# A minibinder and a bacterial methylase, side chain by side chain

Our target is a bacterial methylase. The site we are looking at brings together two stretches of its chain: the amino terminus, where a loop runs into a helix, and a later helix that displays aromatic side chains among charged ones. Facing it is a minibinder of 68 residues.

Here is the target: MKNFSQACENNKKPILEILKIVLKGPGEVLEIGSGSGQHVLYFGEHLPHLNWQPTELPAGISALRDNLSAAPLENILMPRVLDVCQYPWPISSVASIFTANTLHIMAWPDVRHFFKGVGRVLNPNGLLCIYGPFRYSGNYTSESNAYFDRWLKERNPASGIRNFEDVNFLAQEQGLELLHDYSMPANNQLIIWELRHSLMKNLPAC

And here is the starting binder: MKVNFNVLSQLLNENKVLPEEFQSFLQEGGIEIYFEPISEKEERRQMRKLRRKWRKVHRRWRRRRRRR

This is the structural model for those sequences.
Amino acid sequence: MKNFSQACENNKKPILEILKIVLKGPGEVLEIGSGSGQHVLYFGEHLPHLNWQPTELPAGISALRDNLSAAPLENILMPRVLDVCQYPWPISSVASIFTANTLHIMAWPDVRHFFKGVGRVLNPNGLLCIYGPFRYSGNYTSESNAYFDRWLKERNPASGIRNFEDVNFLAQEQGLELLHDYSMPANNQLIIWELRHSLMKNLPAC
Amino acid sequence: MKVNFNVLSQLLNENKVLPEEFQSFLQEGGIEIYFEPISEKEERRQMRKLRRKWRKVHRRWRRRRRRR
């Protein structure tokens, strides 16, 4: 498997247990930043009522396509290129959105573009599921997350563990309401918002 | 094992480490981090030990993956 992630192997089962609870109905799930496809393969196998749309940036799309072609599932769609800053997104309407380990990598302006795109493509009453580390009121949830945040910023000053309150503000601007904030292994969270009402907006220039 | 932060950061960069792997490596490797500058000789010594530790932990994770 190209671009294998040990983190995906470690977190896929805990994440699945929550997704079973919150994604009970049939529908299409957009995954933003599918990486190797380890999550979408696992979730597609165990949640056969959902149709998964994997995505990656241009640099990662070929490896993702190769991995998914080697283990085809009928409820996993062909991977599509998606850059959160390029509107319109190649997806017009989805029941839910899942992303893992993305918000702390992308720059804050790109996090803003992510939420605007979510607001445009997520169906009413749809769920946004974000997995990763977060800060709360400026505090880290663990000492290891504090070291990780320093390391991220030394590699790229625009990266960093995001403050939940700042992320939640962007979600609320799109009409998303916080539904759950699950504590996960390895000092990570799975945070779930529900779109209570669409605040449809014209596409901004990226 | 006490490791200078810059030495740890260099290892993490060369292995493209993800958040969960970072924390798990600190715990399973018994890593204690400090920030005070160290000599080039000590840097090389720590890097050798840390690479050996990383390979050992990473092999353990691969074995657990295959048995699930």

Every structure and every effect on binding that follows is computed, and none is measured.

At the start, binder residues Phe5, Leu12, Pro19, Phe22, Ile33 and Phe35 gather around the target's aromatic patch of Tyr147, Phe148 and Trp151. Near the target's amino terminus, binder Glu20, Trp61 and Arg65 meet Ala7, Gln6 and Phe4, respectively. Each mutant is made from the running best and compared with it, beginning with this design.

## The first helix and target Trp151

We begin with N13E, whose predicted effect on binding is neutral. Asn13, in the binder's first helix, forms a hydrogen bond with target Trp151. Glutamate finds no lasting partner, while binder Pro19 comes to rest against that tryptophan. Perhaps one contact offsets the other. We stay with the starting design.

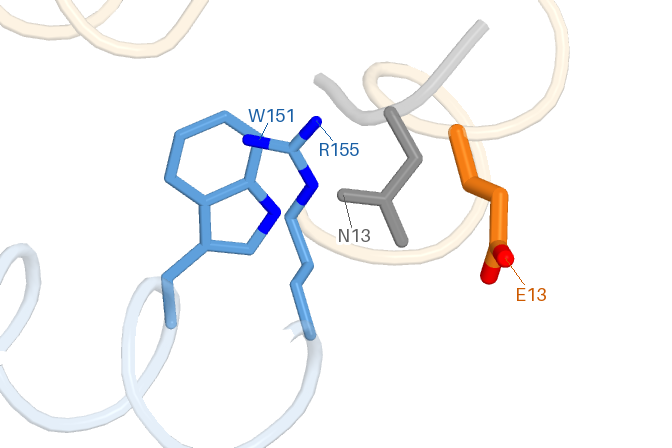
N13E beside target Trp151 and Arg155, with the old side chain in gray, the new one in orange and target residues in blue. Throughout, dashed lines are the polar contacts of just the one model drawn; some don't hold up in repeat predictions, and the text doesn't count them.

For the L12V mutant, predicted binding deteriorates. Binder Leu12 lies against target Trp151, and valine, a carbon shorter and less comfortable in a helix, may fit there less well. That reading is tentative, because this mutant cannot be placed on the target with confidence. We keep leucine.

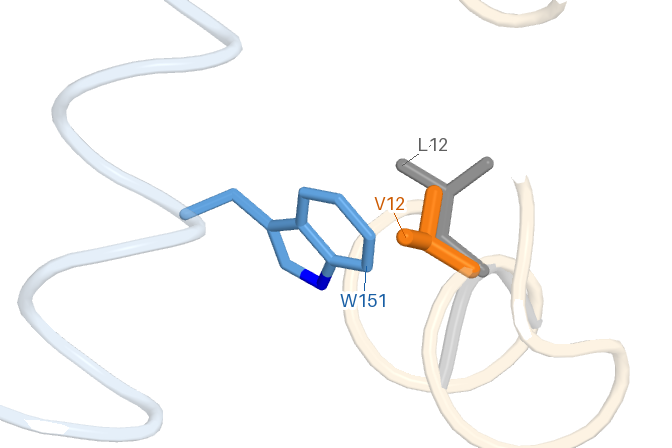
L12V near target Trp151, with the mutant superimposed on the earlier design's pose.

Under S9R, the interface is expected to become neither stronger nor weaker. Ser9, on the same binder helix, only grazes target Trp151 and Glu154. Arginine lies against Glu154 and forms a salt bridge with it, but the cost of ordering a flexible side chain and shedding water may cancel the benefit. Serine stays.

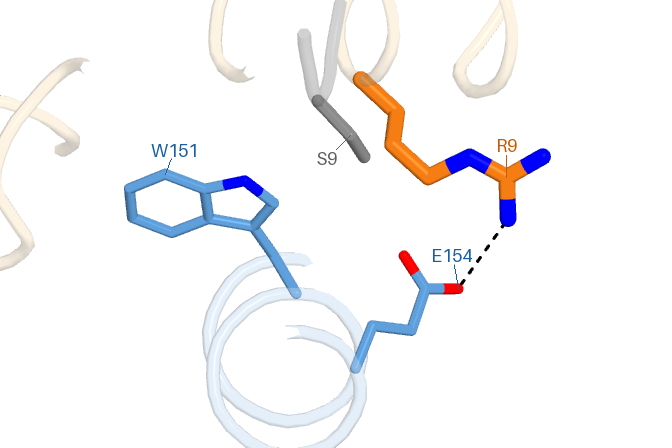
S9R with target Trp151 and Glu154.

## The target's amino terminus

The computed effect of R65A on binding is strongly favorable. In the binder's third helix, both Arg65 and its alanine replacement touch target Phe4, and in the mutant binder Arg64 meets that ring too. Removing a long, charged side chain may let this arginine-rich helix settle better, although the contacts alone hardly explain so large a gain. This mutant becomes the running best.

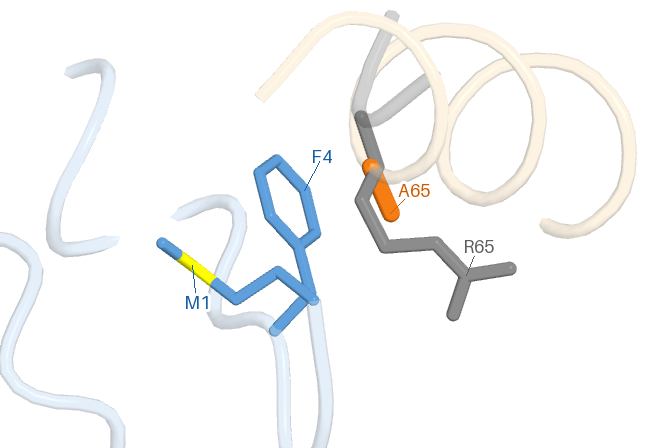
R65A near target Met1 and Phe4, with the old binder superimposed on the new pose.

With E21D, modelled binding improves. Glu21, in the binder's second helix, touches target Ser5, Gln6 and Ala7, hydrogen bonding to Ser5 and to the backbone of the other two. Aspartate keeps those backbone bonds with a shorter side chain, which may draw the partners closer. Binder Leu18 now reaches target Ser5, and binder Gln23 reaches target Ser144, although binder Phe5 leaves target Tyr147 and binder Pro19 leaves target Leu152 and Arg155. We carry E21D forward with R65A.

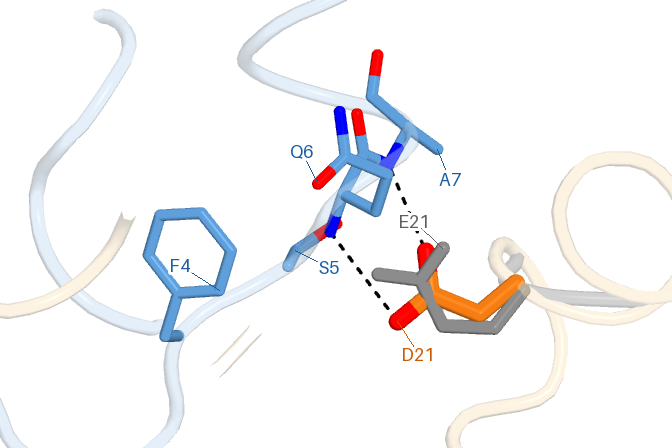
E21D with target Phe4, Ser5, Gln6 and Ala7.

## Across the binder's first and second helices

Under L12V, now on this background, the interface is predicted to weaken. Valine still touches target Trp151, but binder Ser9 loses a hydrogen bond to target Glu154, and binder Trp61 leaves target Phe4. Meanwhile binder Gln23 shifts its packing from target Ser144 to Phe148, and binder Pro19 meets Trp151. The smaller side chain seems to keep its contact at the expense of the wider fit, so we retain leucine.

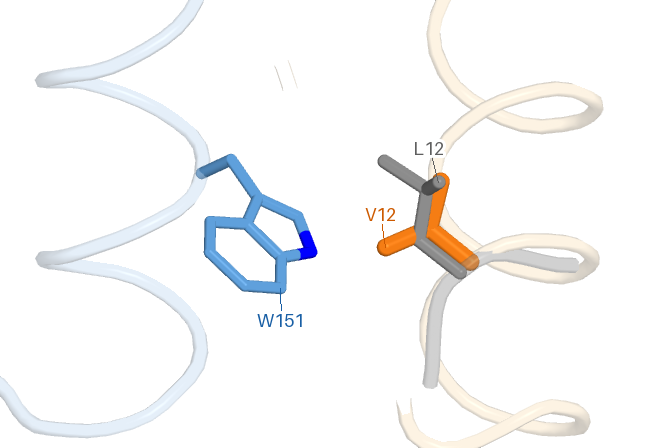
L12V alongside target Trp151.

The effect of S24A on binding is computed to be neutral. Ser24, in the binder's second helix, rests against target Gln6, and alanine does the same. The hydroxyl apparently adds little in this setting, and the running best is unchanged.

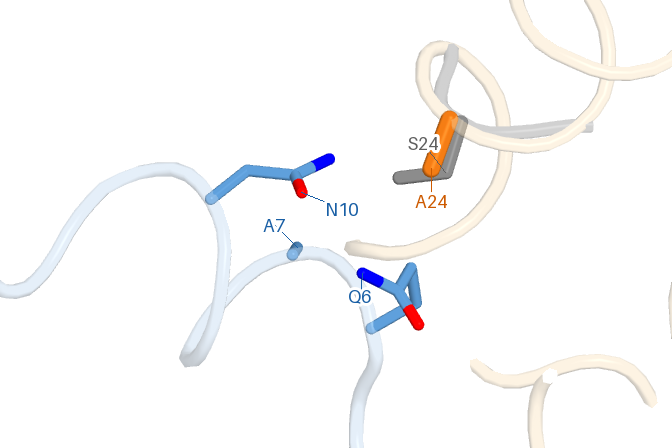
S24A with target Gln6, Ala7 and Asn10.

For the F5V mutant, predicted binding deteriorates sharply. Phe5, in the binder's first helix, spans target Arg150, Trp151 and Glu154, whereas valine touches only Tyr147. Binder Leu8 and Ser9 also take up contacts with that tyrosine, and Ser9 gives up its bond to Glu154. Across the site, binder Leu18 and Asp21 lose their packing against target Ser5 and Gln6, respectively. The broad ring probably helps seat the whole binder, and we keep it.

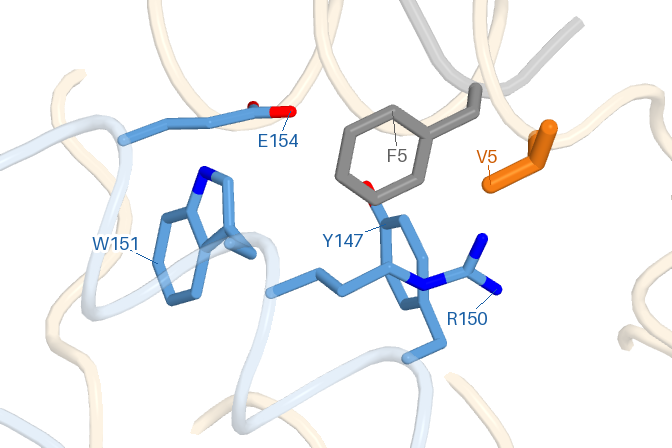
F5V among target Tyr147, Arg150, Trp151 and Glu154.

Under Q23A, the modelled interface is about as strong as before. Gln23, in the binder's second helix, hydrogen bonds to target Ser144 and Asn145, and alanine makes no persistent contact. Those bonds may be worth little more than the bonds to water that they replace. With nothing gained, glutamine remains.

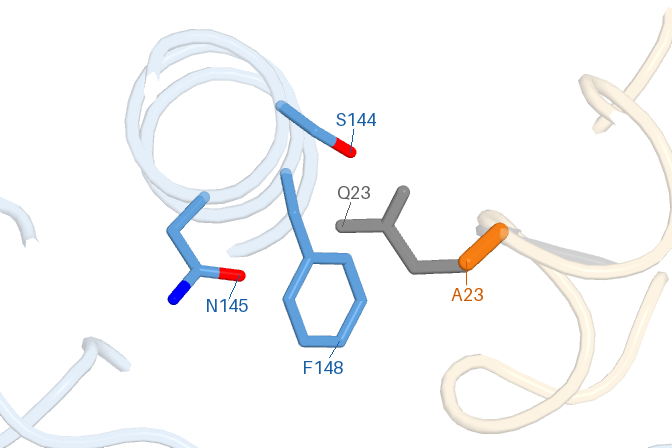
Q23A near target Ser144, Asn145 and Phe148.

The predicted effect of D21S is severely detrimental. Binder Asp21 hydrogen bonds to the backbone of target Gln6 and Ala7, while serine merely brushes Ser5 and Gln6. Binder Gln23 also loses its packing and backbone bond at target Ser144. The start of a helix exposes backbone NH groups that welcome a negative charge, which would explain why both acids form these bonds and the short, neutral serine does not. Aspartate stays.

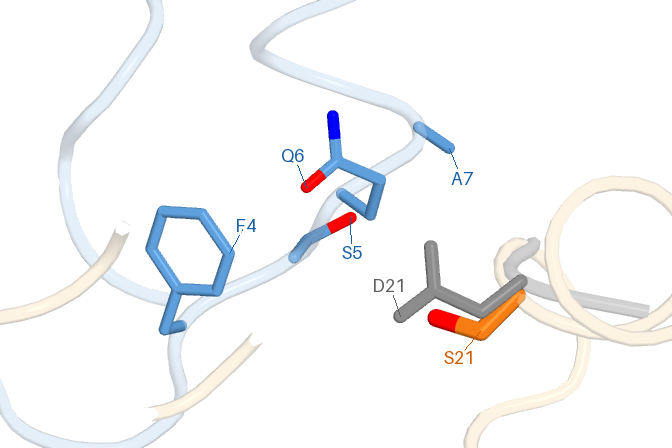
D21S beside target Phe4, Ser5, Gln6 and Ala7.

With N13E on the current running best, computed binding deteriorates. The binder trades its hydrogen bond to target Trp151 for a salt bridge with target Arg155. Binder Pro19 gains contact with Trp151, but binder Arg64 leaves target Phe4. The same mutation is neutral in the starting design, so its cost seems to depend on how the rest of the binder sits. We keep asparagine.

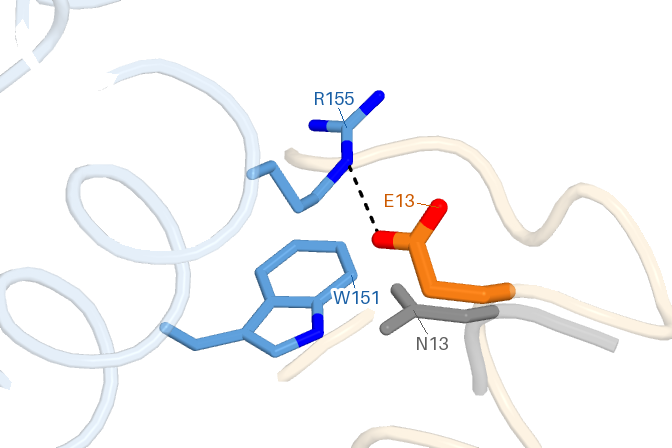
N13E with target Trp151 and Arg155.

Under L12W, the interface is expected to become much weaker. The new tryptophan touches target Trp151, as leucine does, and binder Pro19 joins in, but binder Gln23 loses its packing and backbone bond at target Ser144. The bulky ring may push the partners out of register. Since valine also fares worse, this position appears to need a particular size and shape, and leucine stays.

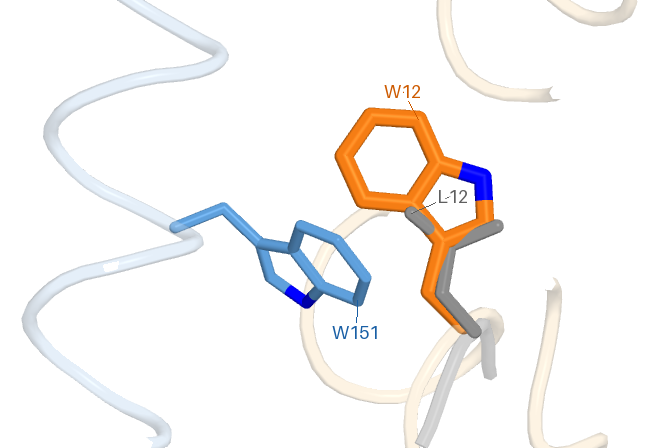
L12W next to target Trp151.

The modelled effect of Q23E on binding is detrimental. Glutamate retains a hydrogen bond to target Ser144 but loses those to its backbone and to Asn145. Binder Glu20 stops packing against target Ser5, while binder Phe5 regains target Tyr147. Remember that alanine gives up this position's bonds without penalty, so the added negative charge is the likelier cause. We set this mutant aside.

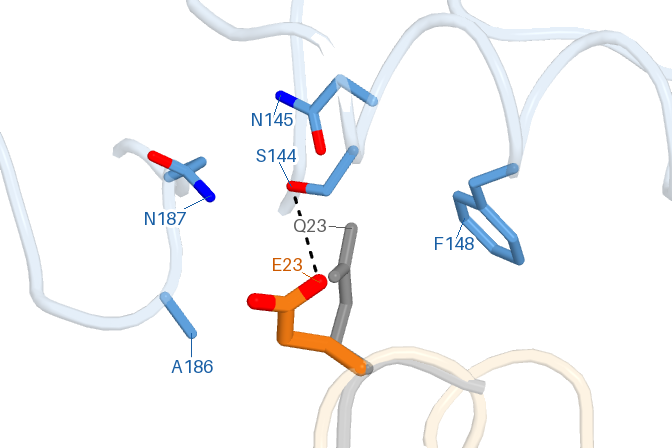
Q23E among target Ser144, Asn145, Phe148, Ala186 and Asn187.

For the N13H mutant, binding is predicted to deteriorate greatly. Histidine leans on target Arg155, and the hydrogen bond to target Trp151 disappears. Binder Pro19 again meets Trp151, and binder Glu20 loses its packing against target Ser5. Glutamate drops the same bond at less cost, so the ring's bulk may add to the damage. Asparagine remains.

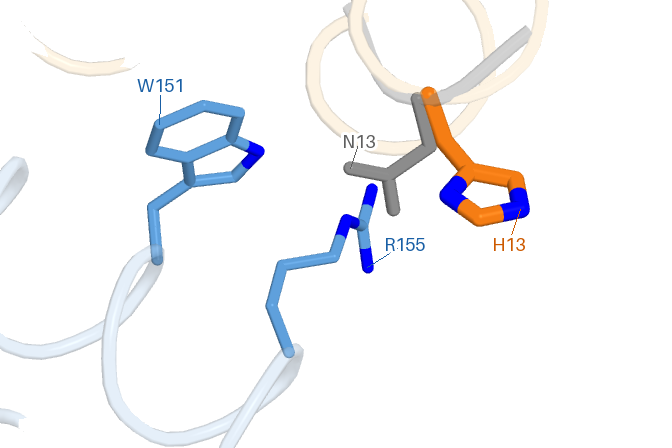
N13H beside target Trp151 and Arg155.

## The loop facing target Tyr147 and Arg150

Under F35D, the interface is predicted to become stronger. Phe35, in a binder loop, lies against target Tyr147 and Arg150. Aspartate keeps the tyrosine contact and forms a salt bridge with the arginine, suggesting that a complementary charge suits this spot better than a hydrophobic ring. Other adjustments may contribute: binder Phe5 regains Tyr147, binder Ser24 bonds to the backbone of target Ala7, and binder Gln23 trades its packing and backbone bond at target Ser144 for contact with Ala186. We keep this mutation.

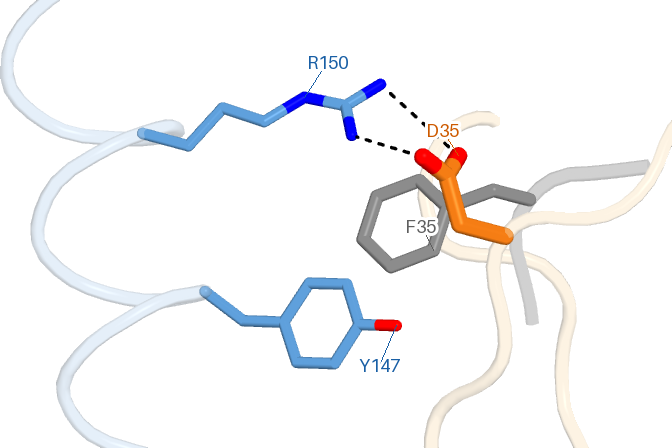
F35D with target Tyr147 and Arg150.

## The interface as a whole

The best design of the series combines E21D, F35D and R65A. Its interface is confidently modelled, and its predicted binding is far better than that of the start.

Its sequence is: MKVNFNVLSQLLNENKVLPEDFQSFLQEGGIEIYDEPISEKEERRQMRKLRRKWRKVHRRWRRRARRR

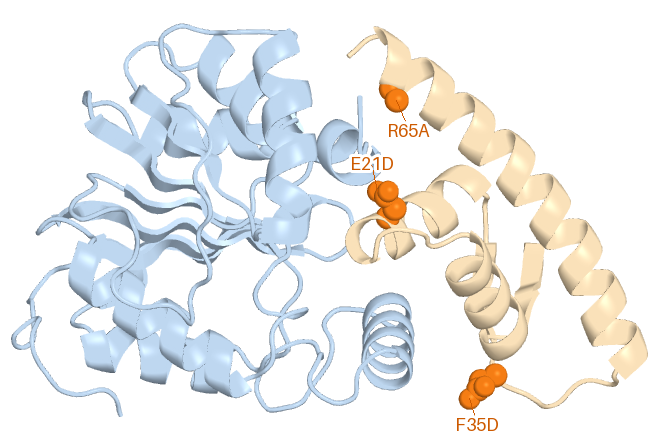
The final complex, with the target in pale blue, the binder in pale orange and the side chains changed by E21D, F35D and R65A as orange spheres.

So what does this target want? Around its Trp151, the predictions favor a binder with a broad aromatic ring at position 5, leucine at 12 and a compact hydrogen-bonding asparagine at 13. Binder Pro19, Phe22 and Ile33 also cover the aromatic patch, though no mutant tests them. The predictions further favor aspartate at binder position 21 for the backbone of target Gln6 and Ala7, aspartate at 35 for target Arg150, and a small alanine at 65 against target Phe4. Binder position 9 tolerates arginine, and positions 23 and 24 tolerate alanine.

They argue against shrinking position 5, resizing 12, putting glutamate or histidine at 13, removing the acid at 21 or adding one at 23. A new salt bridge is no guarantee either: in these models, its value depends on where it sits and on what happens to the rest of the interface.